Biochemist: What is the starting design, and how does it sit on its target? We have an antibody Fv against a Rieske 2Fe-2S domain-containing protein from an unclassified Actinomyces.

Target: MSFQVACEADLEPGNARAVTLNNSEGAELTIAVIRDTEGDWYAIDDTCPHGEVSLAEGDIGAACVECWAHSAEFDLRTGEETLPATSPVKTYPVKLVDQSVLVDLDN

Starting design: VH: QVQLQQPGAELVKPGASVKLSCKASGYTFTSFKIHWVKQRPGRGLEWIGRIYPKFDTIKYNEKFKSKATLTVDKPSSTAYMQLSSLTSEDSAVYYCARVTRLLGPKIDYWGQGTTVTVSS VL: QAVVTQESALTTSPGETVTLTCRSSTGAVGTGNFANWVQEKPDHLFTGLIGGTSNRIPGVPARFSGSLIGNKAALTITGAQTEDEAIYFCALAYPRYTVFGGGTKLTVL

The two are predicted to dock like this:
Amino acid sequence: MSFQVACEADLEPGNARAVTLNNSEGAELTIAVIRDTEGDWYAIDDTCPHGEVSLAEGDIGAACVECWAHSAEFDLRTGEETLPATSPVKTYPVKLVDQSVLVDLDN
Amino acid sequence: QVQLQQPGAELVKPGASVKLSCKASGYTFTSFKIHWVKQRPGRGLEWIGRIYPKFDTIKYNEKFKSKATLTVDKPSSTAYMQLSSLTSEDSAVYYCARVTRLLGPKIDYWGQGTTVTVSS
Amino acid sequence: QAVVTQESALTTSPGETVTLTCRSSTGAVGTGNFANWVQEKPDHLFTGLIGGTSNRIPGVPARFSGSLIGNKAALTITGAQTEDEAIYFCALAYPRYTVFGGGTKLTVL
Repeated sequence: MSFQVACEADLEPGNARAVTLNNSEGAELTIAVIRDTEGDWYAIDDTCPHGEVSLAEGDIGAACVECWAHSAEFDLRTGEETLPATSPVKTYPVKLVDQSVLVDLDN
Repeated sequence: QVQLQQPGAELVKPGASVKLSCKASGYTFTSFKIHWVKQRPGRGLEWIGRIYPKFDTIKYNEKFKSKATLTVDKPSSTAYMQLSSLTSEDSAVYYCARVTRLLGPKIDYWGQGTTVTVSS
Repeated sequence: QAVVTQESALTTSPGETVTLTCRSSTGAVGTGNFANWVQEKPDHLFTGLIGGTSNRIPGVPARFSGSLIGNKAALTITGAQTEDEAIYFCALAYPRYTVFGGGTKLTVL
């Protein structure tokens, strides 16, 4: 497991930020760092599985995000689409260290 | 029988504020976004912003960010737009419109519009 | 922000096929812009026709269809009728905003 700094921990609850990071194999990933409406932090792949849209631009609730262009809603803990169930999104471990959000892209 | 009911007209003075209403019926209010749109003759349609009652999330056109404030009252299924510091440039017809997102965003139902006249 | 451009006016005749277009200043219009088409008839009567580029809203006559043609979104009326005389607006969606075009006045003579 290899936590790296993704961004500052400066999001208000209900907000998200897309960041571009590299995993340990050198692959570039775009990650949505999300602070849900209850103040909890999550990291998921930023690209909606349906394509062409950023999940960081979606509508955020308690442990969920809804794609802005489709009615697809994802559980931030598991990455599973609640309805309609078609394609999950990958989730990544997060932790807060000092004033930074750290993400493990190798899990 | 989806309906978005708006008052027909508002006459207001420069410098004042006005709060426009959009009462929704015939559908589950919290499940759909509401867009607000401005129409002036010769200027087409301008998107002001949208509000999503399910999550209480709002997006604004940057041009209107200091002019318009979007809110909802969920118990009454009513969306509101407050326009502040009114000038003659704010004289227009203002619409609310519902958006569904199955197979992408669709602007399907429109209110009849409220004509705002800013006059001394 | 993007500027969305439409023909200002078009004239057609009953039974003819007419195509209205919608261009974006930021580049080609794609499926990720989810083009919408809305009809305005007299006394500010707005009716949604098409959303998500090609998806007809329920109750809209089958003669209305939406597509992408080249770098533009397009509304095609196959077999125009006199009641189709109206102003037609397109709208393009972006992650943080939506932009309407200037509208096309369609005259059916």

Structural biologist: All the structures and binding effects I describe are computed predictions, with no laboratory measurement behind them. Numbering runs sequentially along each chain; binder residues carry VH or VL, and the rest are the target's.

The Fv faces an acidic surface. VH Lys33 and VH Arg50 form salt bridges with Asp59, VH Lys54 with Glu66 and Glu73, VH Arg101 with Glu66, and VL Arg96 with Glu57. VH Tyr52 and VH Phe55 lie across Asp59 and Glu66, while VL Phe34, VL Ala93 and VL Pro95 gather around Trp68.

Biochemist: What happens with VH p.Lys59Glu and VH p.Pro105Tyr?

Structural biologist: The variant scores far below the starting design. The lysine hydrogen-bonds to the backbone of target Glu57, and the proline rests on Ala69, but neither replacement can be placed reliably. Charge repulsion or crowding by the tyrosine could be responsible.

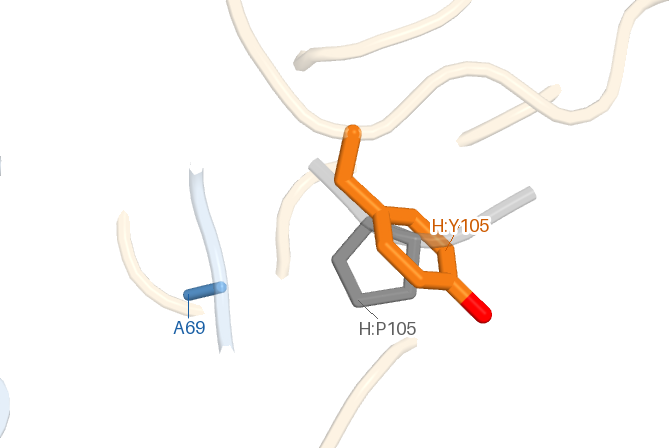
VH p.Pro105Tyr beside target Ala69, with the old side chain gray, the new one orange and the target blue. Here and below, any dashes link polar atoms that lie close in one sampled model; the description keeps to bonds found in a majority of the models.

Biochemist: And VH p.Lys59His with VL p.Ile57Leu?

Structural biologist: Predicted affinity increases, and this becomes the parent, the design that further mutations build on. Histidine gives up the hydrogen bond to target Glu57, and VL position 57 has no stable contact before or after. The contacts leave the gain unexplained.

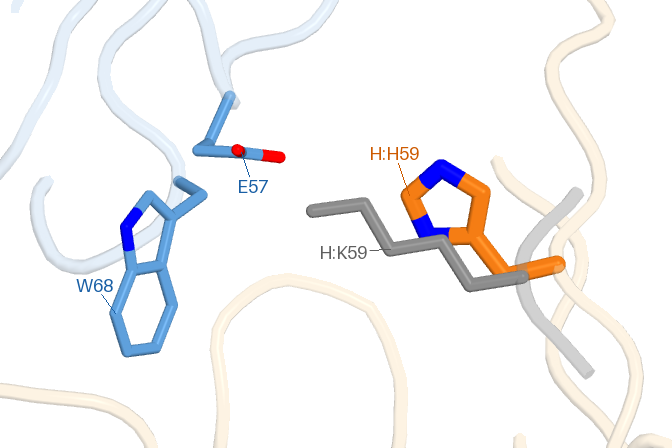
VH p.Lys59His near target Glu57 and Trp68.

Biochemist: What about VH p.Tyr52Phe with VL p.Tyr94Phe?

Structural biologist: That scores far below the parent. VH Phe52 still covers Asp59 and Glu66 but lacks the hydroxyl that bonds to Glu66, and VH Lys54 loses its bridge there, although VH Lys33 gains one. VL position 94 grazes Trp68 either way. The lost hydrogen bond is a plausible cause, but the mutations are not separated.

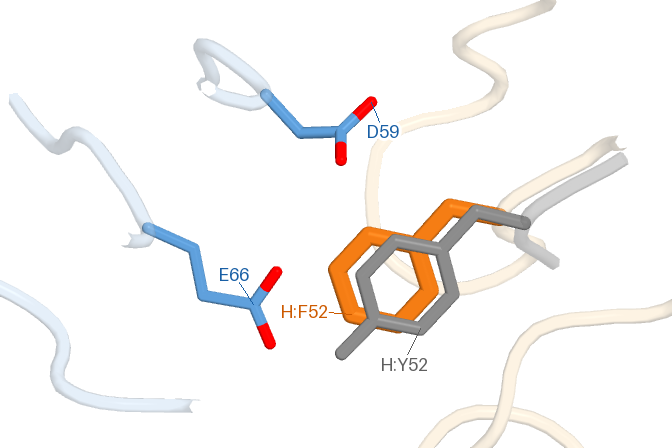
VH p.Tyr52Phe with target Asp59 and Glu66.

Biochemist: How does VH p.Tyr52Asp fare with VH p.Phe55Leu?

Structural biologist: Predicted affinity decreases sharply. In the parent, the two rings together cover target Asp59, Ile60, Gly61, Cys64 and Glu66. The replacements have no dependable modelled position, so I can only infer a cost from removing aromatic surface and bringing a carboxylate to an acidic patch.

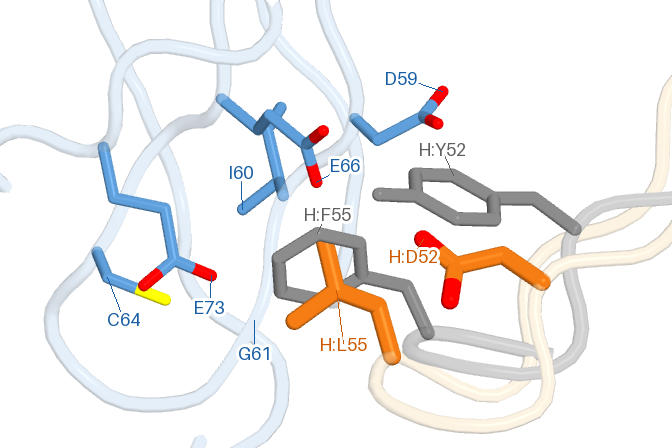
VH p.Tyr52Asp and VH p.Phe55Leu with target residues including Asp59, Cys64 and Glu66.

Biochemist: What does VH p.Lys106Phe do?

Structural biologist: It scores above the parent and is carried forward. Neither side chain holds a contact with the target, so the effect may come through the shape of CDR-H3. VH Pro105 now reaches Trp68 and VL Phe34 meets His70, while VH Arg101 loses its Glu66 bridge and its hydrogen bonds to the Cys67 and His70 backbones.

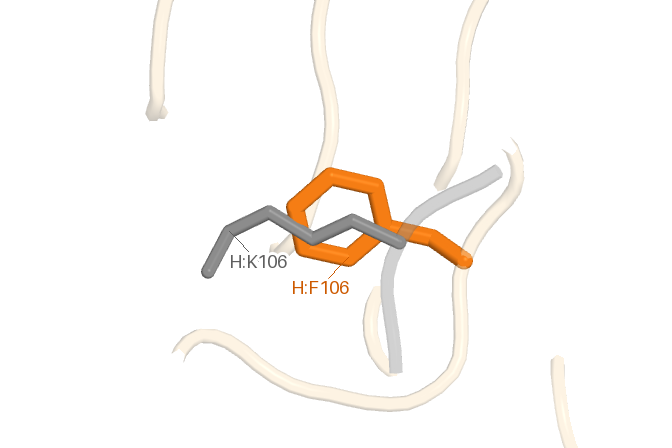
VH p.Lys106Phe, with no target residue close enough to draw.

Biochemist: And VH p.Phe55Trp with VL p.Tyr94Gln?

Structural biologist: Predicted affinity decreases greatly. Tryptophan covers the same target residues as phenylalanine, glutamine still only brushes Trp68, and VH Arg101 even regains its Glu66 bridge. These contacts do not account for the drop.

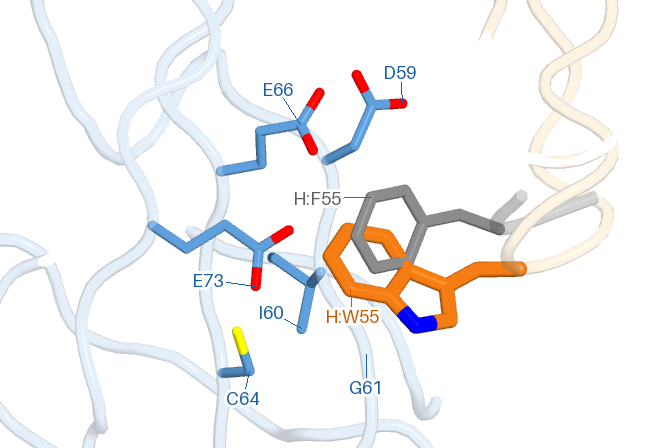
VH p.Phe55Trp with target residues including Ile60, Gly61 and Cys64.

Biochemist: What about VL p.Phe34Val with VL p.Tyr94Leu?

Structural biologist: The pair scores far below the parent. VL Phe34 lies against Trp68, Ala69 and His70, whereas valine scarcely reaches Trp68. VH Pro105 also loses Trp68, and VL position 94 stays peripheral. Valine is probably too short to replace the ring.

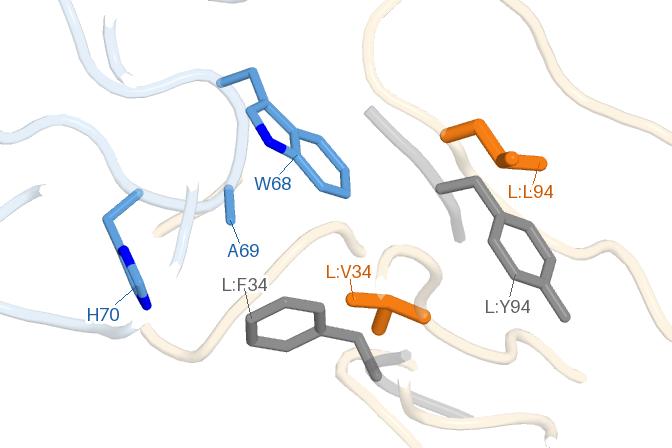
VL p.Phe34Val and VL p.Tyr94Leu with target Trp68, Ala69 and His70.

Biochemist: Suppose VL p.Tyr94Leu comes with VH p.Leu102Ser instead?

Structural biologist: Predicted affinity increases, and both mutations join the parent. Serine keeps the contact with target Pro84, VL Leu94 grazes Trp68 as the tyrosine does, and VH Arg101 recovers its Glu66 bridge. Neither mutation can take sole credit, but VL Leu94 is tolerated here, which points to the valine as the previous variant's problem.

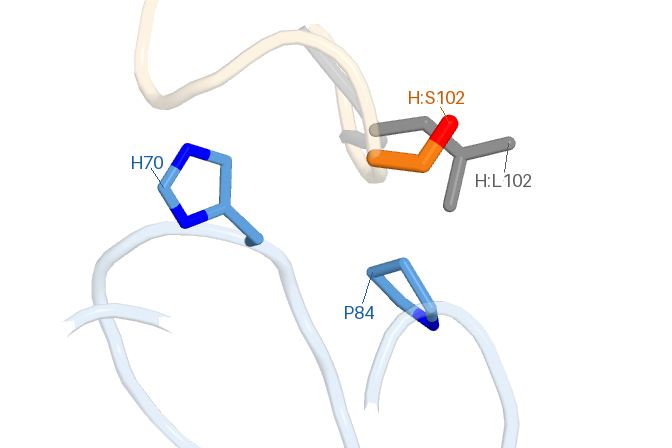
VH p.Leu102Ser near target His70 and Pro84.

Biochemist: How does VH p.Tyr52Arg do?

Structural biologist: It scores far below the parent. Arginine stays against target Asp59 and Glu66 and forms salt bridges with Glu66 and Glu73, but VH Lys54 loses its own bridge to Glu66. The neighbouring positive charges may compete, so an acidic surface need not reward another basic residue.

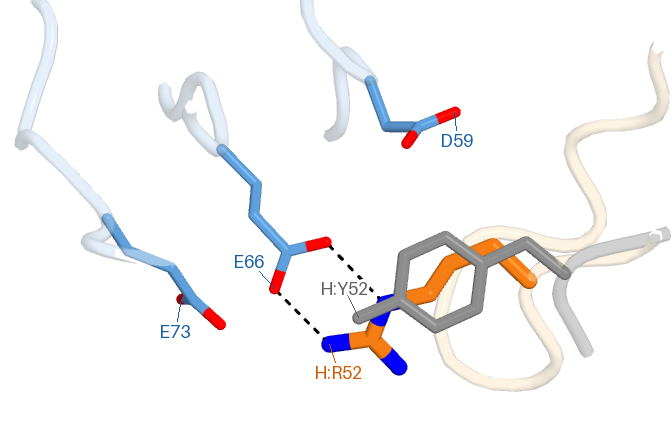
VH p.Tyr52Arg with target Asp59, Glu66 and Glu73.

Biochemist: And VH p.Tyr52Gly?

Structural biologist: Predicted affinity decreases steeply. The tyrosine's packing and hydrogen bond vanish, along with the bridges from VH Arg50 to Asp59 and VH Lys54 to Glu66. This suggests that tyrosine also helps position its charged neighbours.

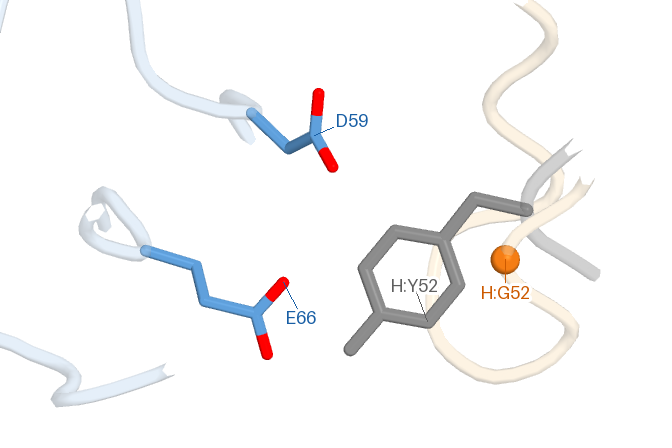
VH p.Tyr52Gly with target Asp59 and Glu66.

Biochemist: What comes of VH p.Thr57Arg with VH p.Leu103Val?

Structural biologist: The variant scores below the parent. Threonine's hydrogen bond to target Asp59 gives way to glancing contacts around Asn15 and Asp59, and VH Arg50 loses its bridge. VH position 103 only skims His70 in either form, so disruption around Asp59 seems the likelier cause.

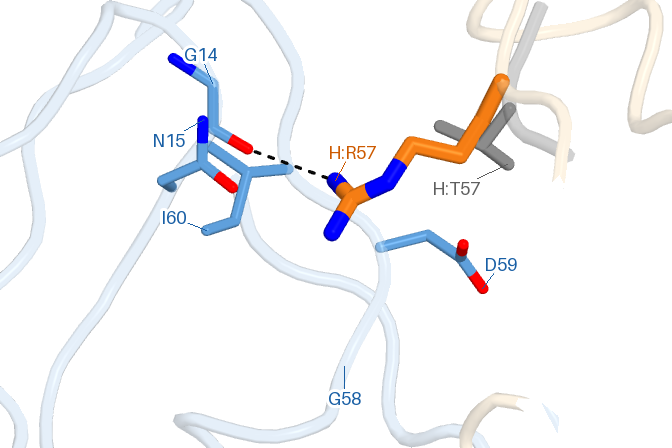
VH p.Thr57Arg near target Gly14, Asn15, Gly58, Asp59 and Ile60.

Biochemist: What about VL p.Arg96Asn?

Structural biologist: There is a large decrease in predicted affinity. The salt bridge to target Glu57 disappears, and the shorter, neutral asparagine hardly reaches that residue. With no other contact changing, this charge pair appears important.

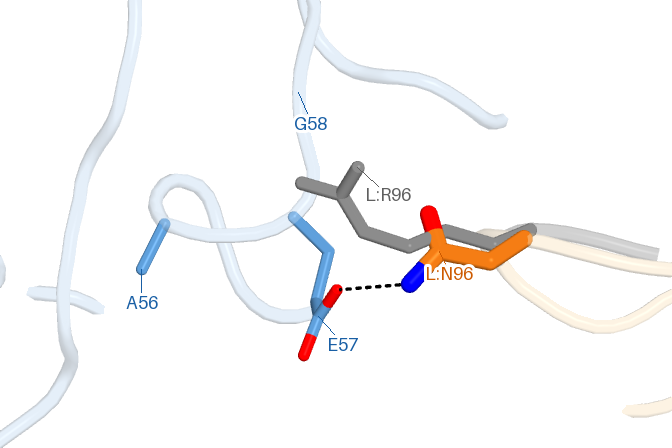
VL p.Arg96Asn with target Ala56, Glu57 and Gly58.

Biochemist: And VH p.Lys33Val with VL p.Gly32Phe?

Structural biologist: Together they score far below the parent. Valine cannot make lysine's hydrogen bond to the target Trp68 backbone, and the new phenylalanine only brushes Glu52 and Trp68. VH Arg101 shifts from Ser71 toward Asp59 and Trp68, and VL Phe34 loses His70. Either mutation could be at fault.

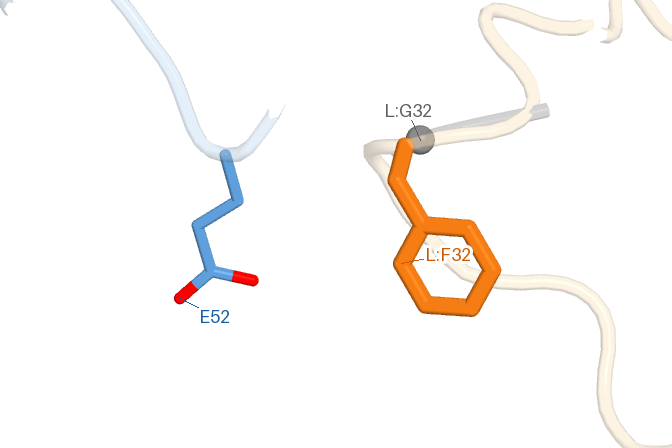
VL p.Gly32Phe near target Glu52.

Biochemist: How does VH p.Tyr52Ser compare?

Structural biologist: Predicted affinity decreases, though less severely than with glycine. Serine makes only faint contact with target Asp59, the hydrogen bond to Glu66 is gone, and VH Arg50 loses its bridge. VH Lys54 keeps its Glu66 bridge, which may soften the loss.

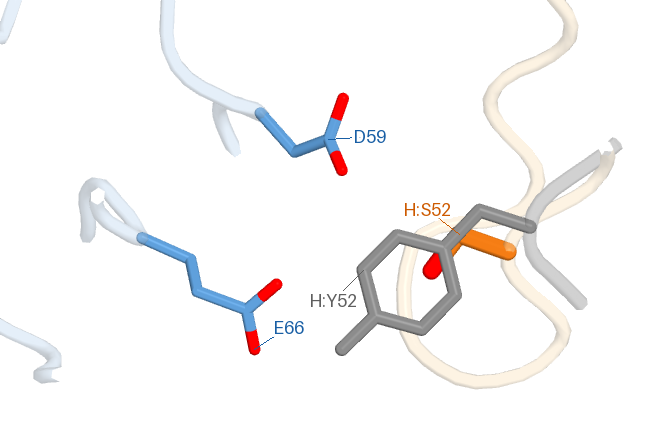
VH p.Tyr52Ser with target Asp59 and Glu66.

Biochemist: What happens with VH p.Gly104Ile and VL p.Ala93Val?

Structural biologist: That variant scores far below the parent. Both positions remain marginal contacts, the first at target Ala69 and the second at Trp68. However, VH Pro105 comes off Ala69, and VL Phe34 off Ala69 and His70. The branched side chains may push these neighbours out of place.

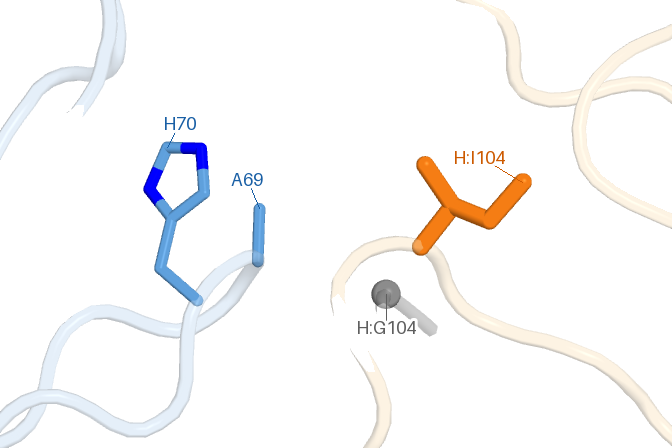
VH p.Gly104Ile near target Ala69 and His70.

Biochemist: Which design comes out best overall?

Structural biologist: The one carrying VH p.Lys59His, VH p.Leu102Ser, VH p.Lys106Phe, VL p.Ile57Leu and VL p.Tyr94Leu. It scores far above the start, and its interface is predicted with confidence.

Final design: VH: QVQLQQPGAELVKPGASVKLSCKASGYTFTSFKIHWVKQRPGRGLEWIGRIYPKFDTIHYNEKFKSKATLTVDKPSSTAYMQLSSLTSEDSAVYYCARVTRSLGPFIDYWGQGTTVTVSS VL: QAVVTQESALTTSPGETVTLTCRSSTGAVGTGNFANWVQEKPDHLFTGLIGGTSNRLPGVPARFSGSLIGNKAALTITGAQTEDEAIYFCALALPRYTVFGGGTKLTVL

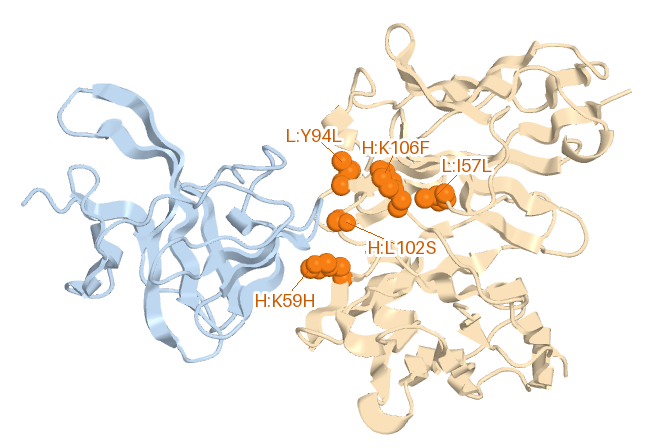
The final complex, with the target pale blue, the binder pale orange and side chains that differ from the start as orange spheres.

Biochemist: So what does this target want from a binder?

Structural biologist: The predictions favor well-placed positive charges: VL Arg96 at Glu57, VH Arg50 at Asp59, and VH Lys54 at Glu66 and Glu73. Among them, VH Tyr52 supplies both a ring and a hydrogen bond, and outscores every replacement tried. Paired mutations suggest, less firmly, keeping VH Phe55 and VL Phe34 for packing, VH Pro105 against Trp68 and Ala69, and VH Lys33 and VH Thr57 as hydrogen-bond donors.

The predictions disfavor variants that trim those rings, add acidic residues to CDR-H2, put arginine at VH position 52 or 57, or enlarge VH Gly104 and VL Ala93 together. The modelled gains come from the edges of the interface and from residues with no direct contact, with the central side chains left in place.